Side-chain swaps in a minibinder against a FAS1-like dehydratase domain

The target is a bacterial FAS1-like dehydratase domain-containing protein.

Target sequence: MLTEEVTKLIGKSGQPMILEVERGAIRKFADAVGDKNPLYWDDEYARNSRYGSIIAPPGFFGWPVKWDSPMPFLPAIRDELIMALINAGYPRIVDGGIEFEFCQPVRFGDTLVAVAKISDIYTRESKGGTLVISVTETSYTNQHGTLVALACQTLINR

Starting binder sequence: MDKRVKVRMMPGKDPETGKKVIIIESVKVIDEDGNEEELEIGDDENGRARLVIVETLDEVNDIVEKENYEVVMVFPYPDGKLQVLLLRA

Every structure and every verdict on binding here comes from computation, not from measurement.

The first mutant, V5Y, leaves predicted binding about the same. Binder position 5, on the first strand, makes a main-chain hydrogen bond with target F102 as either valine or tyrosine, which probably explains why the larger ring is accepted. Binder K6 loses its salt bridge to target E99, and binder L82 its contact with target V33, at no evident cost. The starting design remains the template, the best design so far and the one on which each new mutant is built.

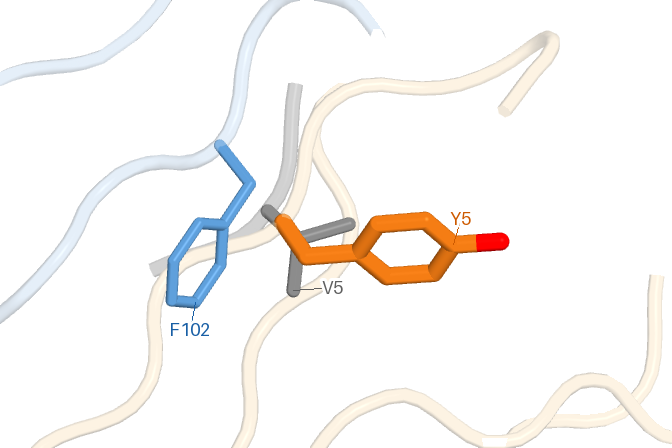
V5Y beside target F102, with the old side chain in gray, the new one in orange and the target in blue. These views use one predicted model apiece and draw its polar contacts as dashes; the text goes by what most predictions agree on, which may be fewer bonds.

V7I is predicted to be tolerated. Like valine, isoleucine pairs its backbone with target F100 and rests against target F102. Both are branched hydrophobic residues suited to a strand, and neither the extra carbon nor a new hydrogen bond from binder E70 to target Y51 brings a net gain. The template keeps valine.

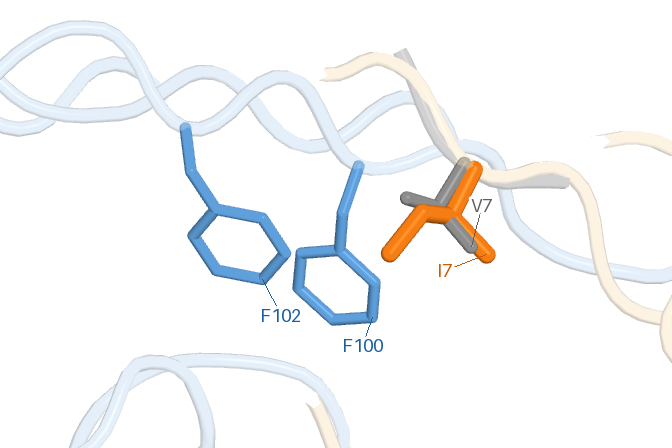
V7I with target F100 and F102.

R4G comes out level with the template in the prediction and is not kept. The arginine, in a binder loop, forms a salt bridge with target E101 and lies against target C103, whereas glycine only grazes target F102. That charge pair appears dispensable.

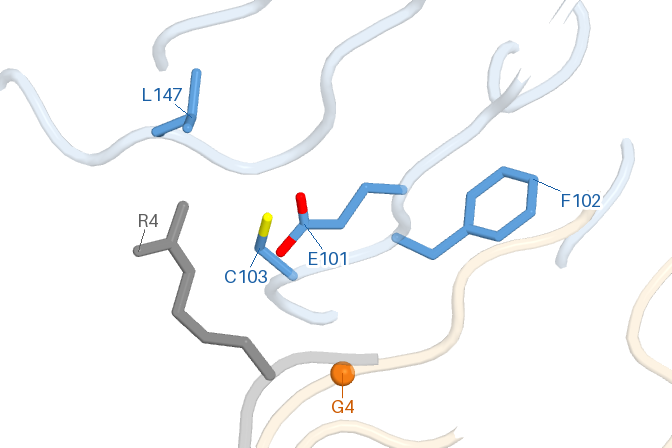
R4G among target E101, F102, C103 and L147.

With E65D, predicted binding is essentially unchanged. The glutamate on the binder's first helix just reaches target S49 and R50, and the shorter aspartate makes no consistent contact. There seems to be little to lose here, and the template stands.

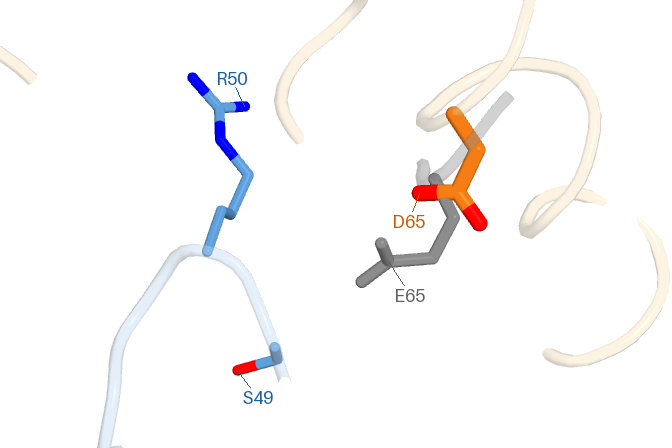
E65D near target S49 and R50.

M10L is predicted to be neutral. Methionine on the binder's first strand covers target G96 and G97, where the lack of side chains exposes the backbone. The shorter, branched leucine only skims them, so close cover of these glycines seems unnecessary. Methionine stays.

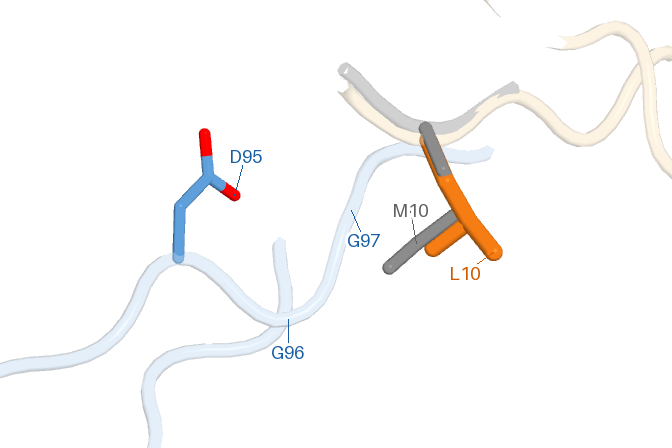
M10L alongside target D95, G96 and G97.

P76M neither improves nor impairs predicted binding, and the template is unchanged. Proline on the binder's fifth strand sits against target V65, while methionine instead makes a glancing contact with target Y40. The original hydrophobic contact apparently contributes little.

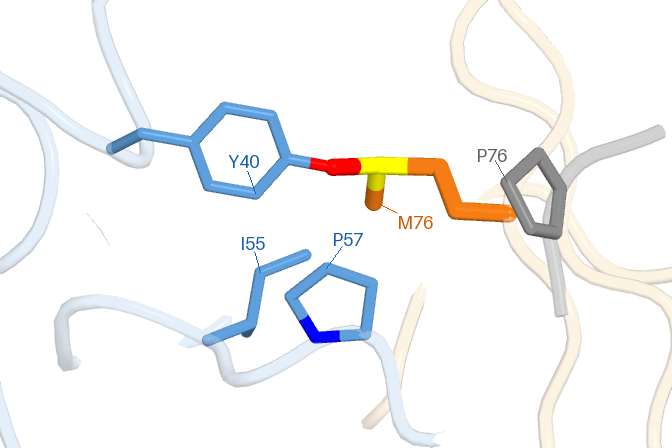
P76M with target Y40, I55 and P57, the old binder superimposed on the new pose.

The swap R8A is predicted to be tolerated. Arginine on the binder's first strand hydrogen-bonds to the backbone of target G96 and leans on target E99, and alanine retains only the E99 contact. The binder also repositions, bringing its L57 onto target V33, which may offset the missing bond. The swap is not carried forward.

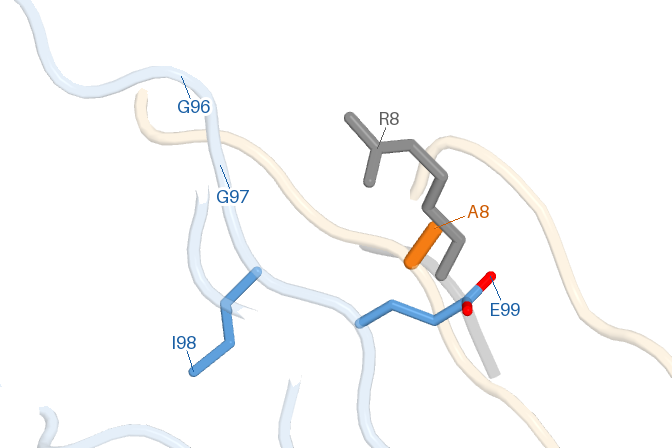
R8A next to target G96, G97, I98 and E99.

Y69L makes no appreciable difference to predicted binding. The tyrosine on the binder's fifth strand merely brushes target R50, and leucine has no lasting contact, consistent with a position at the fringe of the interface. The template retains tyrosine.

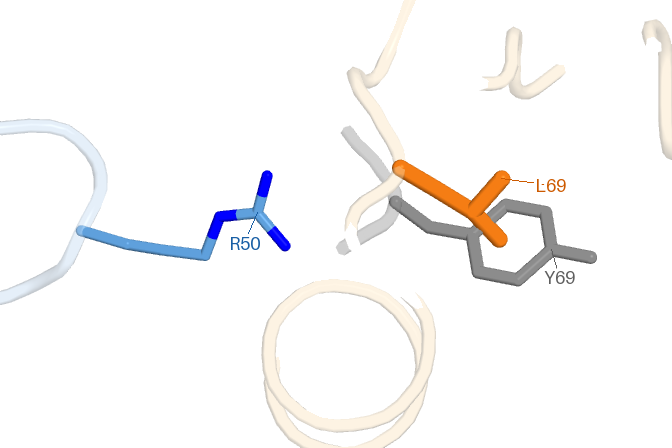
Y69L and target R50.

I30A ties with the template in the prediction. Trimming this side chain on the binder's second strand removes its contact with target E101. The salt bridges from binder K6 to target E99 and from binder E70 to target R50 also disappear, suggesting that none of these interactions is essential. The starting design is still the template.

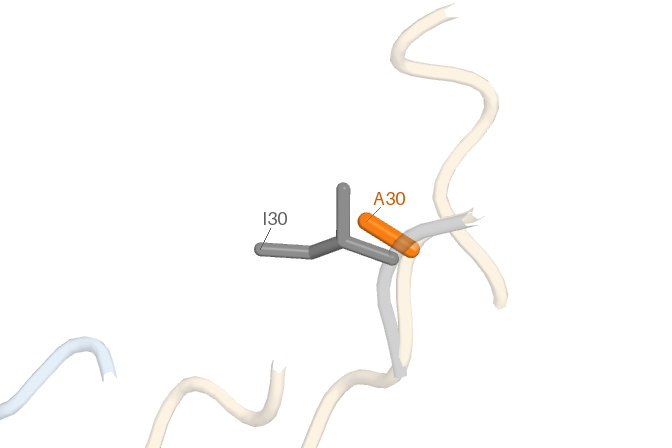
I30A, with the old binder superimposed on the new pose and no target residue near enough to draw.

K6D is predicted to impair binding. Lysine on the binder's first strand lies against target E99 and E101 and forms a salt bridge with E99. With aspartate, the binder cannot be placed reliably, so there are no new contacts to read. Since V5Y and I30A lose the same bridge without penalty, the likelier cause is repulsion from a negative charge set beside two glutamates. The swap is dropped.

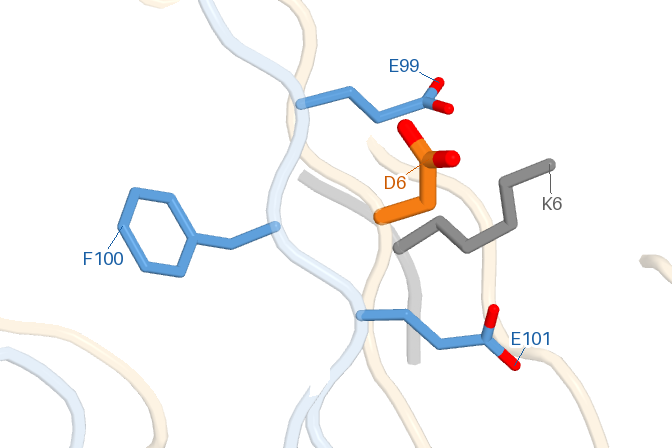
K6D with target E99, F100 and E101, the mutant superimposed on the earlier design's pose.

The double mutant I22K+V71I comes out ahead in the prediction. On the binder's second strand, I22 rests on target W67, while the lysine replacing it lightly touches target D95. On the fifth strand, faint contacts of binder V71 with target Y51 and P58 give way to equally faint contacts of isoleucine with target N37, Y40 and P58. Binder M9 also stops packing against target I98, and binder E70 loses its salt bridge to target R50. Lysine near an aspartate could be electrostatically helpful, but the contacts do not clearly explain the gain, and neither swap can be credited alone. Both enter the template.

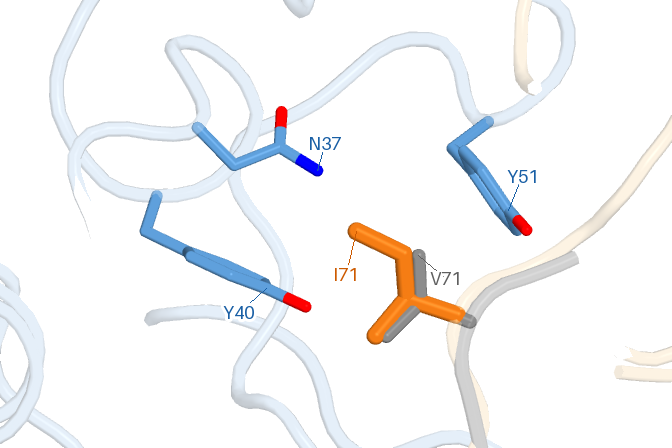
V71I amid target N37, Y40 and Y51.

Against this new template, P76Q leaves predicted binding where it is. Binder P76 now only skirts target V33, and glutamine sits just as loosely by target A32, P64 and W67. Elsewhere, binder D58 meets target K36 and binder E70 regains its bridge to target R50, while binder L57 leaves target N37 and binder V64 loses a backbone hydrogen bond to R50. These changes may cancel. Neither replacement for this proline has made a difference, and it stays.

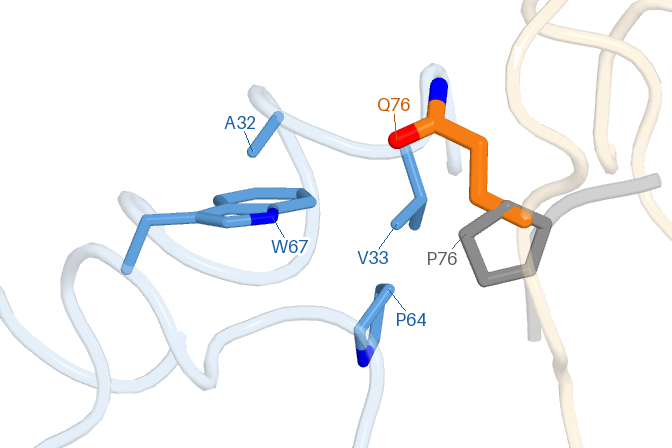
P76Q surrounded by target A32, V33, P64 and W67.

E70K+V74A is predicted to be tolerated, with no advantage. Both sites lie on the binder's fifth strand. Position 70 stays in marginal contact with target R50 and Y51 despite the charge reversal, and position 74 trades slight contacts with target F29 and D35 for a slight one with target P58. Such loose contacts fit a neutral result, although opposing effects could be hidden in the pair. The template does not change.

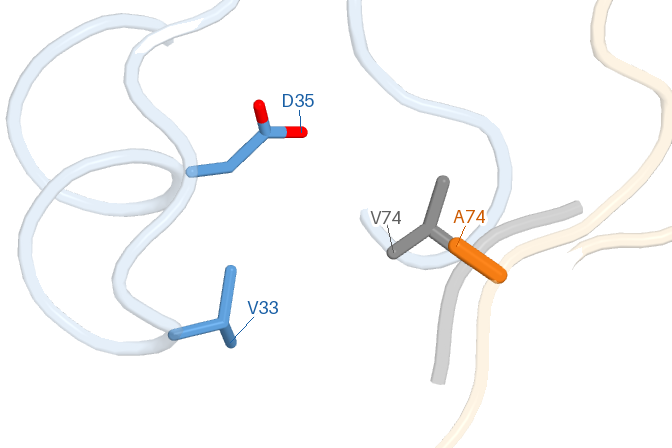
V74A near target V33 and D35.

Predicted binding is far weaker with P11E. Proline on the binder's first strand sits against target D95, which glutamate hardly reaches. The binder moves, losing the packing of its V7 on target F102 and of its L57 on target D35 and N37. New contacts from binder M1 to target P58 and binder L57 to target V33, and a salt bridge from binder D2 to target R50, do not compensate. Repulsion from D95 is a plausible cause, though losing proline's backbone constraint may also matter. The template keeps proline.

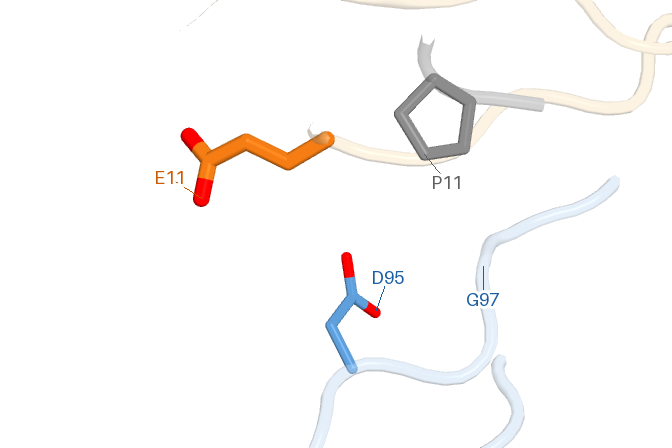
P11E beside target D95 and G97.

A89N comes out even in the prediction and is set aside. The binder's C-terminal residue has only a passing contact with target R50 in either form. Binder V7 loses its packing on target F102 and binder L57 on target N37, so those two losses alone probably do not explain the P11E result.

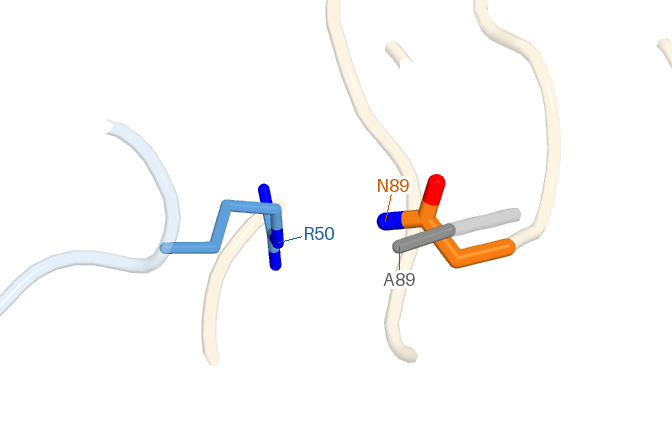
A89N with target R50.

M73E is predicted to improve binding. Methionine on the binder's fifth strand lies against target F100 and F102. Glutamate keeps the F102 contact, settles against target G59 and hydrogen-bonds to its backbone. The binder shifts so that its K22 meets target I98 and its L57 gains both packing and a main-chain hydrogen bond with target V33. In exchange, binder L57, V64 and V72 lose their respective interactions with target N37, R50 and F102. Glutamate may suit this spot because its methylene groups can lie beside an aromatic ring while its carboxylate accepts a bond from a loop backbone, though the new pose may contribute too. This mutant becomes the template.

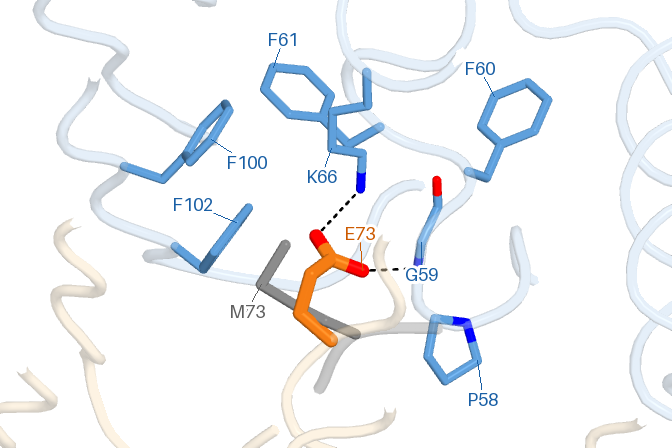
M73E among target P58, G59, F60, F61, K66, F100 and F102.

With L57M, predicted binding is stronger. On the binder's first helix, methionine preserves leucine's main-chain hydrogen bond with target V33 and its packing against target V33 and D35. The only added contact is elsewhere, between binder E73 and target P58. A flexible, unbranched side chain may let the surfaces settle together more easily, but the contacts at position 57 do not themselves explain the gain. The swap joins the template.

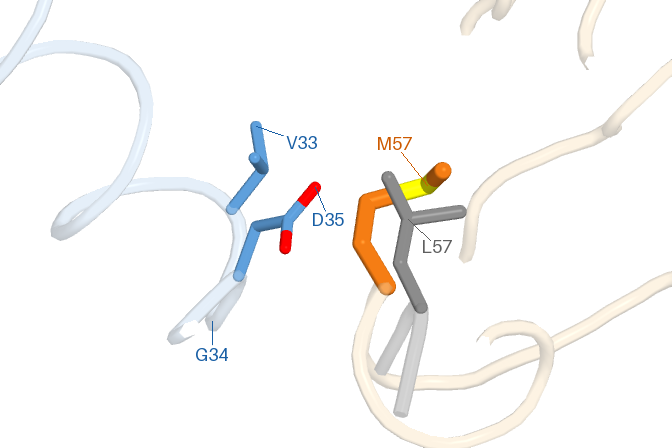
L57M next to target V33, G34 and D35.

V74A on its own is predicted to be advantageous and is kept. Binder V74 now presses on target P58, and alanine holds that contact. Binder M57 also reaches P58, while binder K22 parts from target I98. The smaller side chain plausibly makes room around the target proline. The same swap gives no gain when paired with E70K, so either that partner masks it or the benefit depends on the arrangement that follows M73E and L57M.

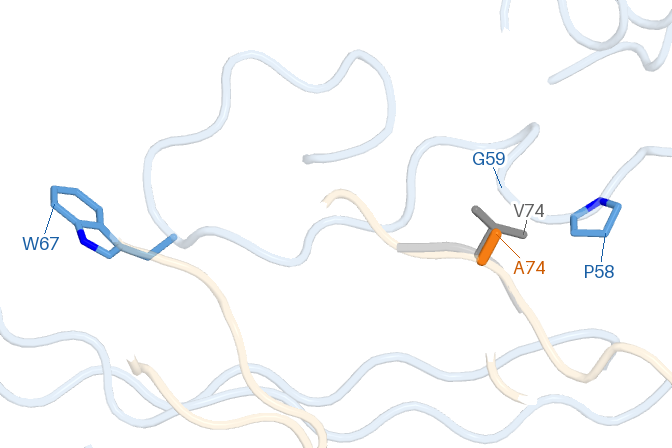
V74A with target P58, G59 and W67.

The best design overall is I22K+L57M+V71I+M73E+V74A, which comes out far ahead of the starting design in the prediction and has a confidently modelled interface.

Final binder sequence: MDKRVKVRMMPGKDPETGKKVKIIESVKVIDEDGNEEELEIGDDENGRARLVIVETMDEVNDIVEKENYEIVEAFPYPDGKLQVLLLRA

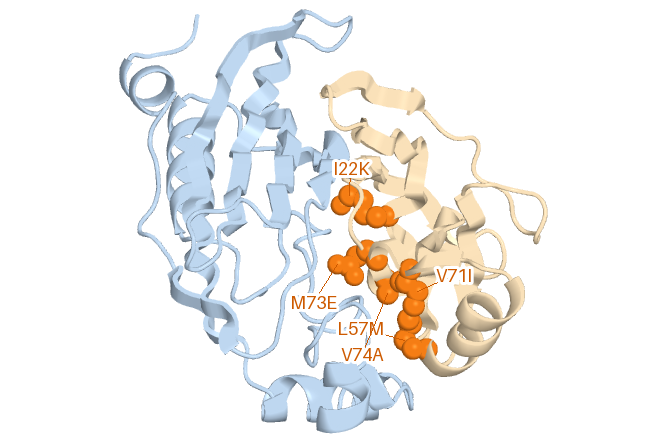
The whole final complex, with the target in pale blue, the binder in pale orange and the side chains that differ from the start as orange spheres.

The predictions favor a binder whose first strand pairs with the target's strand, through backbone hydrogen bonds from binder V5, V7 and M9 to target F102, F100 and I98. Strand-friendly side chains suit this stretch, with tyrosine accepted at 5 and isoleucine at 7. Hydrophobic binder residues V7, M9, V72 and F75 together cover target F100 and F102, although of these only V7 is tested.

The other favored region lies around target V33 to K36, P58 and G59. Here the predictions prefer methionine at binder position 57, a small alanine at 74 and glutamate at 73, which in the final model hydrogen-bonds to target W63 as well as the G59 backbone. Lysine at binder position 22 and isoleucine at 71 are supported only as a pair, with the lysine ending in a salt bridge to target D95 and the isoleucine against target P58.

The swaps tried at binder positions 4, 8, 10, 30, 65, 69, 76 and 89 matter little to predicted binding, and several salt bridges prove expendable. What the predictions disfavor is an acidic side chain facing the target's own acids, at binder position 6 beside E99 and E101 or at position 11 beside D95. They favor keeping lysine and proline at those sites, and placing a carboxylate where the target offers hydrogen-bond donors.